# Mutating a nanobody against an ATP-cone domain-containing protein

The target, an ATP-cone domain-containing protein: MPKTVIKKDGRKEPFIKEKIVVSAVKSGASVEVARDIAEKIEEHPKDEIKTLWIRKQVSDELKLHNPDWLKRWYSYDKNVKRLHKYGY

The starting nanobody, numbered sequentially along its chain: QVKLEESGGGLVQAGGSLRLSCAASERDLEFSPMAWFRQAPGAEREFVAVISGLTGATYYADSVKGRFTISRDNAKVTVYLQMNNLKREDTAVYFCAVQEGGGYFGSDDDYDYWGQGTQVTVSS

Modelled complex:
Amino acid sequence: MPKTVIKKDGRKEPFIKEKIVVSAVKSGASVEVARDIAEKIEEHPKDEIKTLWIRKQVSDELKLHNPDWLKRWYSYDKNVKRLHKYGY
Amino acid sequence: QVKLEESGGGLVQAGGSLRLSCAASERDLEFSPMAWFRQAPGAEREFVAVISGLTGATYYADSVKGRFTISRDNAKVTVYLQMNNLKREDTAVYFCAVQEGGGYFGSDDDYDYWGQGTQVTVSS
């Protein structure tokens, strides 16, 4: 179970599941989806996990749990910024 | 080196069923989205289904909804595709893929690792 989060700059902070819940809700998740994501992250076997890994998990899950949002957002981004997305 | 190994392909009569498997060689892919794509002769590779590593959320191409079921076993880092009520148009090489970096789940350009493919042939 995670006890520590490793920040982008290498600093270590306590793992706080509620920060994940709040972040997911602010990104559009229902409370139920946000808690499920946070609980699954808490079940991770490592004691230390990276902030960037957490962000990717939340982003991937939000995309799958909100298919209309994913279609609309990705279609807009793909059509307008396709060339820059893969080369940046 | 990441290796994805598909199995379970073969010849099946229309209306039949087949189950594909794909195992990843690396434990650190256990939380990455895993997907199936397929490519018929002379066609571009097309998206079939994706499953998230964390919660197991799924998304399907319209052409396979209700007939195909994607699932995974995170302990084995393995994804499955149960294909029911197979049709001749389902004939293709089926590829397993993993999205480590992120992006659109329906685009093959957004997947980082690919298996070699397994042939599925549906006969009349």
């Amino acid at each position: 179970m995670p006890k520590t989060v490793i920040k982008k700059d290498g600093r270590k902070e306590p793992f706080i599941k509620e920060k994940i819940v709040v972040s997911a809700v602010k990104s559009g998740a229902s409370v139920e989806v946000a808690r499920d994501i946070a609980e699954k992250i808490e079940e991770h076997p490592k004691d230390e996990i990276k902030t960037l890994w957490i962000r990717k998990q939340v982003s991937d899950e939000l995309k799958l749990h909100n298919p209309d949002w994913l279609k609309r957002w990705y279609s807009y981004d793909k059509n307008v910024k396709r060339l820059h997305k893969y080369g940046y | 080196q990441v290796k994805l190994e598909e199995s379970g392909g073969g010849l099946v009569q229309a209306g039949g069923s087949l189950r594909l498997s794909c195992a990843a060689s690396e434990r650190d892919l256990e939380f990455s989205p895993m997907a199936w794509f397929r490519q018929a002769p002379g066609a571009e590779r097309e998206f079939v289904a994706v499953i998230s590593g964390l919660t197991g959320a799924t998304y399907y191409a319209d052409s396979v909804k209700g007939r195909f079921t994607i699932s995974r076993d995170n302990a084995k880092v393995t994804v499955y595709l149960q294909m029911n009520n197979l049709k001749r148009e389902d004939t293709a090489v089926y590829f397993c893929a993993v999205q480590e970096g992120g992006g659109y789940f329906g685009s093959d350009d957004d997947y980082d690792y690919w298996g070699q493919g397994t042939q599925v042939t549906v006969s009349s």

All structures and effects on binding here are a model's predictions, presumably reasonable guesses but not measurements.

## Valine in place of Tyr104

What does valine in place of the binder's Tyr104 do to predicted affinity? It leaves it about the same, so the starting design remains the incumbent, the best so far. Neither side chain at this CDR3 position keeps steady contact with the target. The binder's Gly101 gains a backbone hydrogen bond to target Lys56, without evident benefit.

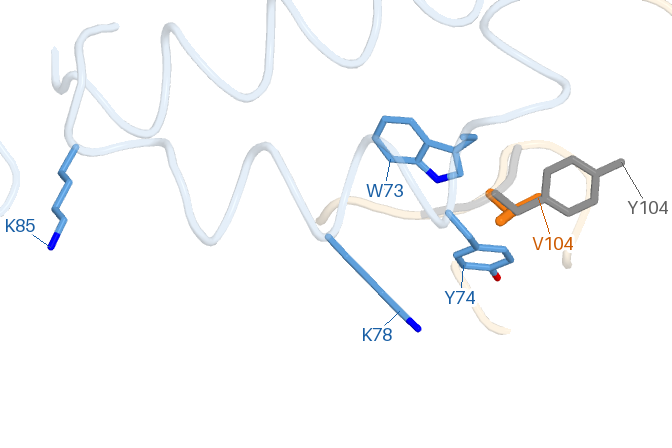
Valine in place of binder Tyr104 near target Trp73, Tyr74, Lys78 and Lys85, with the old side chain gray, the new one orange and target residues blue. The close-ups each come from a single predicted structure, whose polar contacts are dashed; only those that persist from model to model count as bonds in the text.

## Glycine in place of Tyr104

How should glycine in place of the binder's Tyr104 compare with the incumbent? Binding is likely improved, and this candidate takes over. Glycine grazes target Lys63 and Tyr74, where tyrosine had no steady contact. The backbone hydrogen bond to target Lys56 shifts from the binder's Glu100 to Gly101, and binder Leu54 meets target Gln57. Since valine also gave the Gly101 bond, the gain more plausibly comes from glycine's small size or flexibility letting the loop settle.

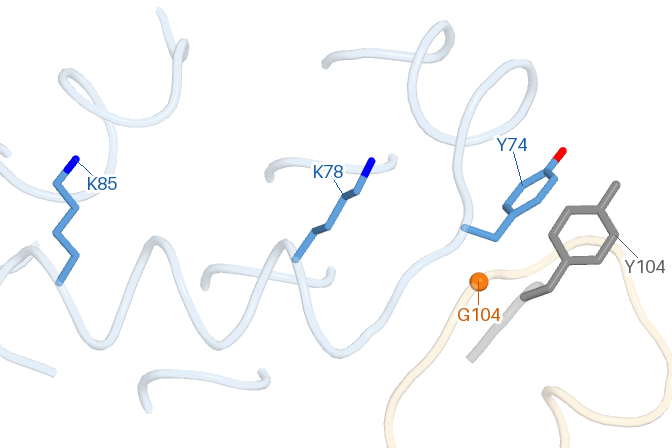
Glycine in place of binder Tyr104, with target Tyr74, Lys78 and Lys85.

## Threonine in place of Gly102

In which direction does threonine in place of the binder's Gly102 push predicted binding? It stays about where it is, and the incumbent stands. Glycine only brushes target Lys56 and threonine has no lasting contact, so little seems to be at stake.

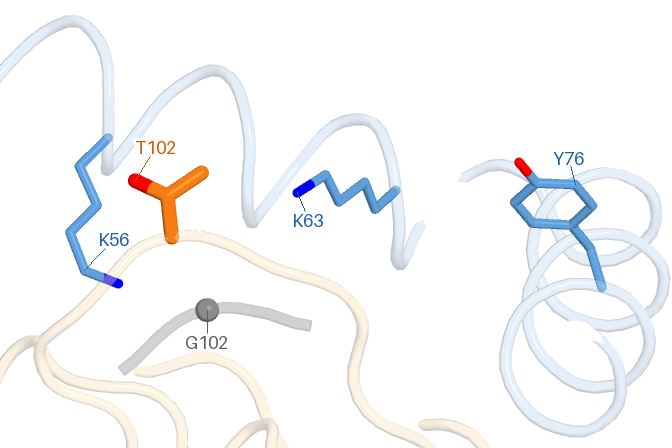
Threonine in place of binder Gly102, with target Lys56, Lys63 and Tyr76.

## Leucine in place of Gln99

Is leucine in place of the binder's Gln99 expected to improve or spoil binding? The prediction is that it spoils it, so glutamine stays. Glutamine in this CDR3 position hydrogen-bonds to target Lys56, which leucine's hydrocarbon side chain cannot do, and only a glancing contact remains. The binder also loses Gly101's backbone bond to Lys56 and Leu54's contact with target Gln57.

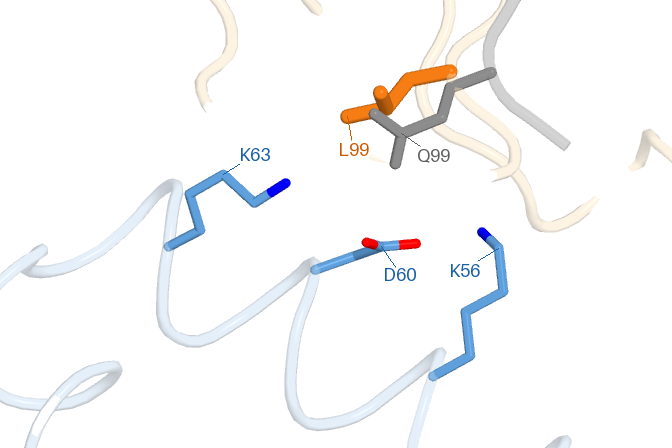
Leucine in place of binder Gln99, with target Lys56, Asp60 and Lys63.

## Tyrosine in place of Phe31

What does tyrosine in place of the binder's Phe31 do to modelled affinity? It raises it, making this candidate the incumbent. Both rings lie against target His44 and Trp53, so CDR1 keeps its aromatic contact. The added hydroxyl may suit a partly exposed site, but the contacts do not explain the gain: binder Leu54 even loses target Gln57, and binder Thr55 loses target His65.

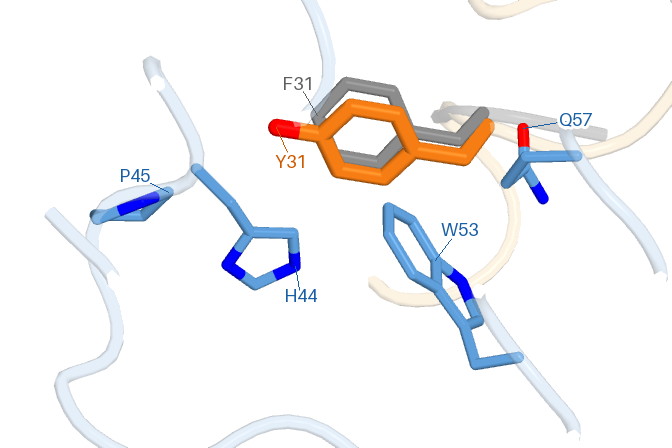
Tyrosine in place of binder Phe31, with target His44, Pro45, Trp53 and Gln57.

## Leucine in place of Gln99, alongside Tyr31

With Tyr31 present, what is the expected outcome of leucine in place of the binder's Gln99? Binding is likely impaired, and the mutation is dropped. Here glutamine only skims target Lys56 and Asp60. The leucine's backbone bonds to Lys56, but binder Gly101 again loses its own bond to that residue. A polar side chain may better suit these charged surroundings and support the loop's shape.

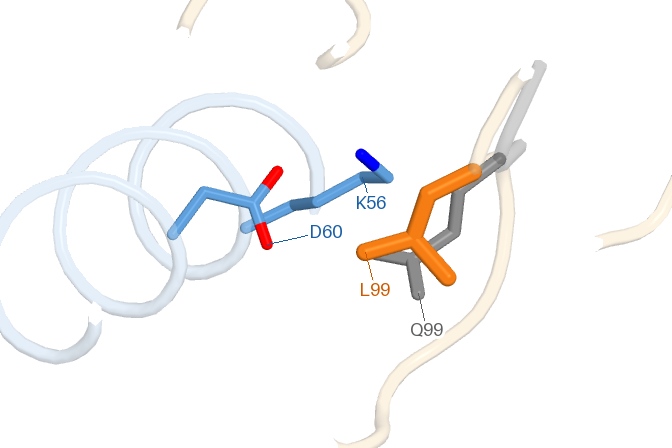
Leucine in place of binder Gln99, with target Lys56 and Asp60.

## Leucine in place of Pro33

Which way does leucine in place of the binder's Pro33 move computed binding? Upward, and the mutation is carried forward. Proline in this CDR1 position just reaches target Lys56 and Asp60, whereas leucine rests against Asp60, a contact that binder Phe105 gives up. Binder Tyr31 gains a backbone hydrogen bond to target Gln57, and binder Gln99 bonds to target Lys63. The longer side chain and freer backbone may help seat both loops.

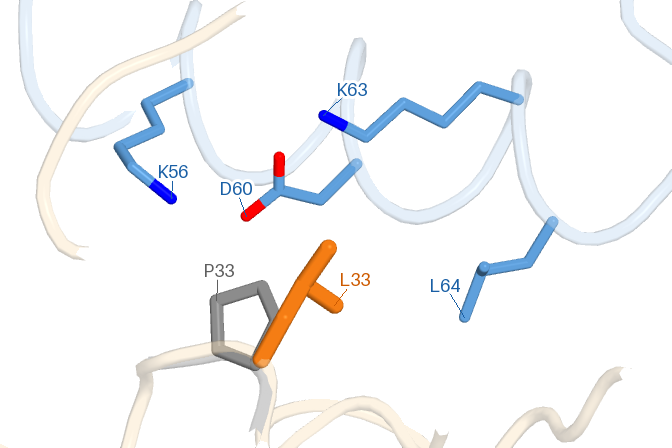
Leucine in place of binder Pro33, with target Lys56, Asp60, Lys63 and Leu64.

## Threonine in place of Glu100

Does threonine in place of the binder's Glu100 tend to help or harm predicted binding? It seems to do neither, so glutamate stays. Both residues merely graze target Lys56, suggesting that the negative charge contributes little.

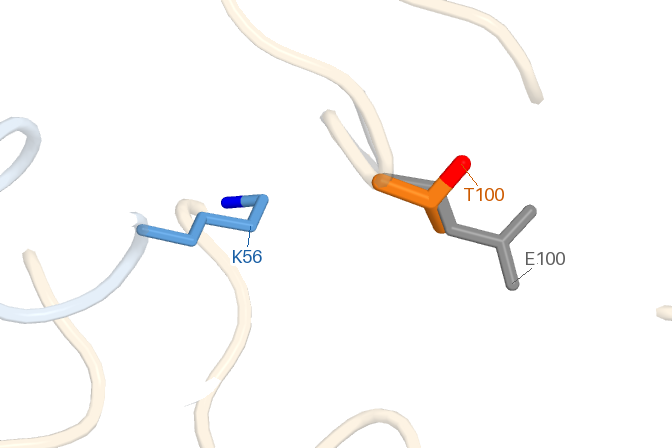
Threonine in place of binder Glu100, with target Lys56.

## Lysine in place of Glu100

What does lysine in place of the binder's Glu100 do to predicted affinity? It leaves it essentially alone and is not adopted. Reversing the charge beside target Lys56 could cause repulsion, but the contact is marginal before and after, perhaps because the side chain can point into solvent.

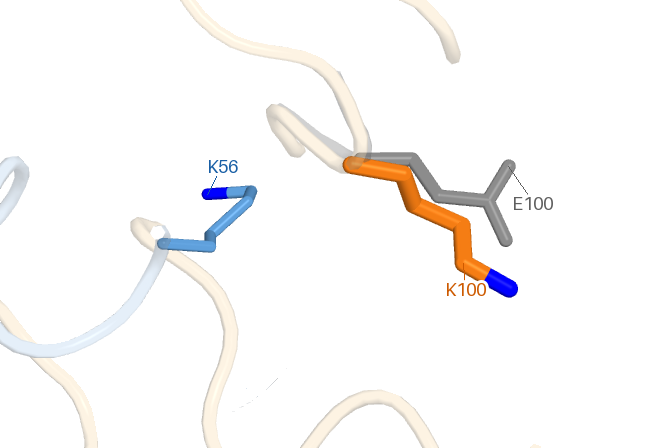
Lysine in place of binder Glu100, with target Lys56.

## Phenylalanine in place of Gly102

How is phenylalanine in place of the binder's Gly102 expected to fare? Binding is likely comparable, and the incumbent holds. Glycine brushes target Lys56 and Lys63, while the ring lies against target Leu52, Arg55, Lys56 and Ser59. Binder Gln99 also gains a hydrogen bond to Lys56. The contacts do not explain the flat result, and they show that a broader footprint need not bring a predicted gain.

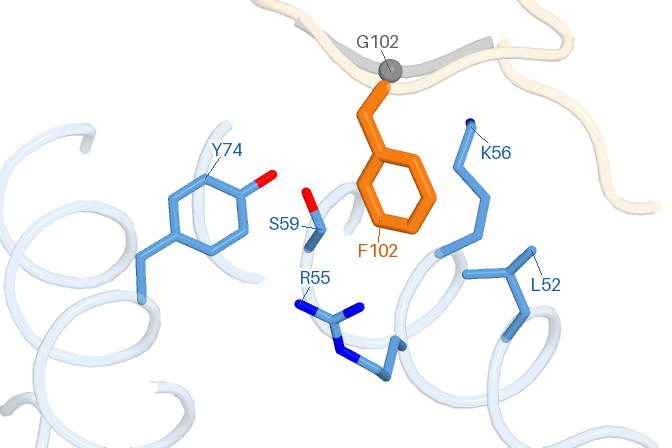
Phenylalanine in place of binder Gly102, with target Leu52, Arg55, Lys56, Ser59 and Tyr74.

## Aspartate in place of Thr55

In which direction does aspartate in place of the binder's Thr55 push predicted binding? Sharply downward, so threonine stays. This CDR2 threonine nestles against target Ile37, Lys40 and Glu61, and hydrogen-bonds to Glu61 through both backbone and side chain. The candidate cannot be placed reliably on the target, so its contacts are unknown. Aspartate probably fails because it removes a hydroxyl donor and a methyl group while bringing negative charge up to Glu61.

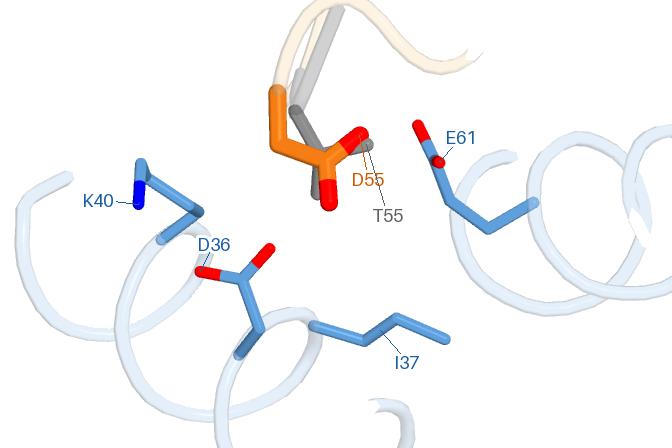
Aspartate in place of binder Thr55, laid onto the incumbent's pose, with target Asp36, Ile37, Lys40 and Glu61.

## Glutamine in place of Glu100

Would glutamine in place of the binder's Glu100 improve or spoil modelled binding? Apparently neither, and the incumbent is unchanged. The amide keeps glutamate's shape and its faint contact with target Lys56, again suggesting that charge matters little here.

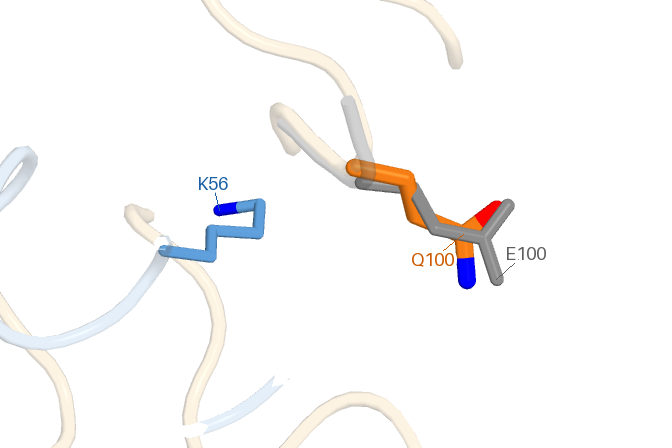
Glutamine in place of binder Glu100, with target Lys56.

## Leucine in place of Gly104

What does leucine in place of the binder's Gly104 do to computed affinity? It reduces it greatly, so glycine stays. Glycine's light touch on target Lys63 goes, leucine finds no steady partner, and binder Thr55 loses its backbone bond to target Glu61. Tyrosine, valine and leucine all trail glycine, which suggests that a side chain here hinders the loop's fit.

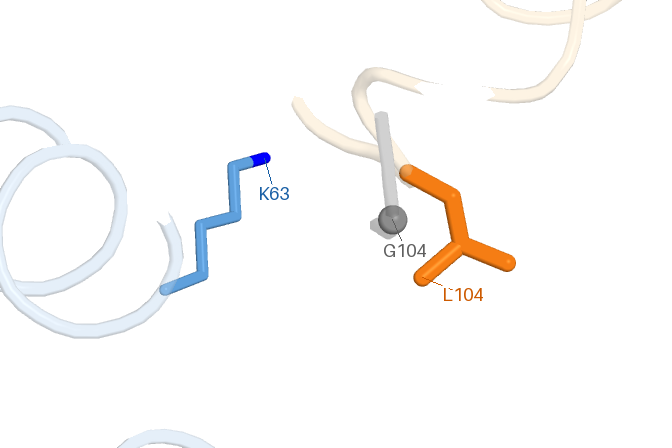
Leucine in place of binder Gly104, with target Lys63.

## Valine in place of Glu100

What outcome is expected from valine in place of the binder's Glu100? Binding is likely similar to the incumbent's, and glutamate is retained. Like glutamate, valine only skims target Lys56. Acidic, basic, polar and hydrophobic residues all fare alike, as would be expected at the edge of an interface.

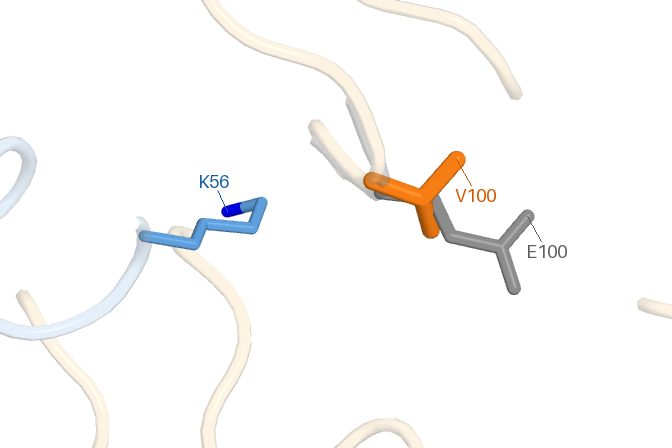
Valine in place of binder Glu100, with target Lys56.

## Threonine in place of Ser52

Where does threonine in place of the binder's Ser52 take predicted binding? Downward, so serine stays. Threonine keeps serine's hydrogen bond to target Glu61 and also presses against Glu61 and Leu64, while binder Leu54 gains a backbone bond to Glu61. However, binder Tyr31 loses its backbone bond to target Gln57, and binder Thr55 loses contact with target Lys40. The extra methyl group may crowd CDR2 and shift the binder.

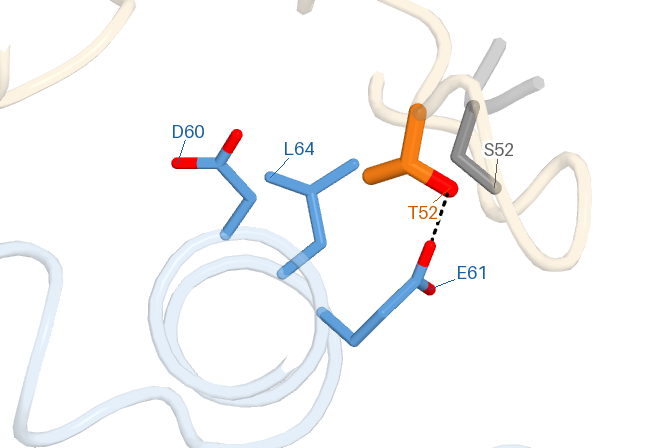
Threonine in place of binder Ser52, with target Asp60, Glu61 and Leu64.

## Valine in place of Ala57

Is valine in place of the binder's Ala57 predicted to improve or spoil binding? It seems to do neither, and alanine remains. Alanine in CDR2 already sits against target Leu64, and valine extends that contact to His65. There appears to be room for the larger group but little reward.

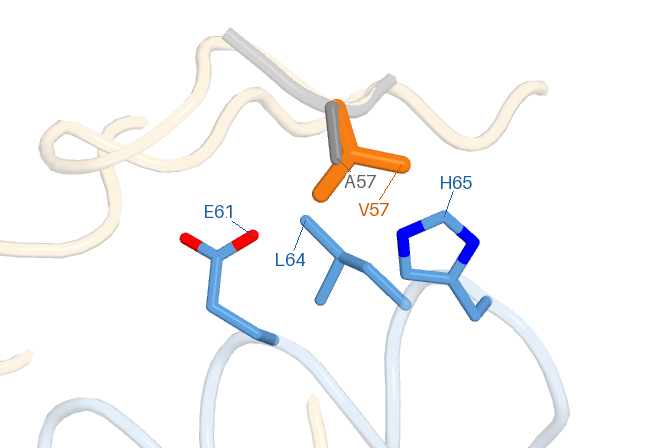
Valine in place of binder Ala57, with target Glu61, Leu64 and His65.

## Valine in place of Tyr31

What does valine in place of the binder's Tyr31 do to predicted affinity? It lowers it steeply, so tyrosine stays. Tyrosine lies against target His44 and Trp53 and bonds to Gln57 through its backbone, whereas valine only grazes Trp53 and Gln57. Binder Thr55 also loses its backbone bond to target Glu61. Valine is probably too short to cover the patch that phenylalanine and tyrosine both reach.

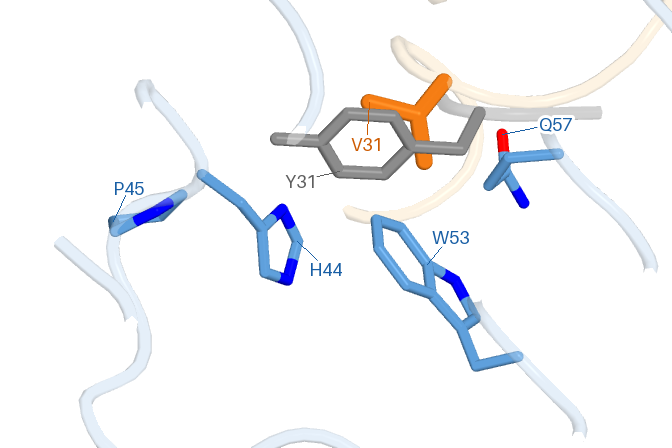
Valine in place of binder Tyr31, with target His44, Pro45, Trp53 and Gln57.

## What the predictions favor

The best design carries tyrosine in place of Phe31, leucine in place of Pro33 and glycine in place of Tyr104. It is predicted to bind far better than the start, with a confidently modelled interface.

Its sequence: QVKLEESGGGLVQAGGSLRLSCAASERDLEYSLMAWFRQAPGAEREFVAVISGLTGATYYADSVKGRFTISRDNAKVTVYLQMNNLKREDTAVYFCAVQEGGGGFGSDDDYDYWGQGTQVTVSS

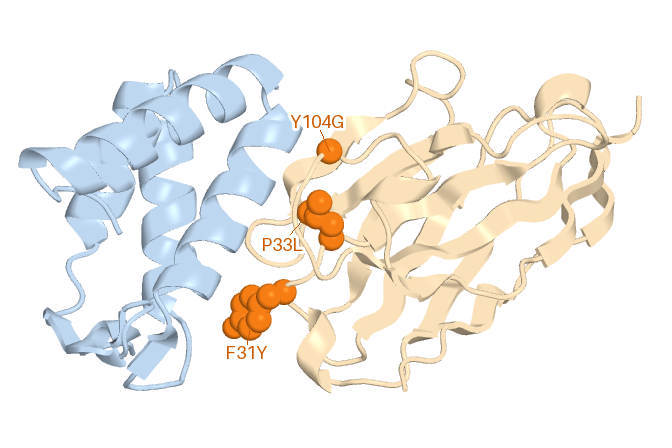
The final complex, with the target pale blue, the binder pale orange and the side chains that differ from the start as orange spheres.

In CDR1, the predictions favor an aromatic ring at binder position 31, preferably tyrosine, against target His44 and Trp53, and leucine at 33 against target Asp60. In CDR2, they favor the small hydroxyl residues Ser52 and Thr55 bonding to target Glu61. Binder Leu54 covers target Lys40, Ile41 and Glu61, while binder Val50, Ala57 and Phe105 supply hydrophobic contact with target Leu64. Of these four, only Ala57 is varied here.

In CDR3, the predictions favor polar Gln99 and no side chain at 104, with the backbones of binder Gly101 and Gly103 bonding to target Lys56 and Lys63, respectively. Binder positions 57, 100 and 102 tolerate the mutations tried without a predicted gain. The changes to avoid are a short aliphatic side chain at 31, extra bulk at 52, negative charge at 55, and leucine at 99 or 104.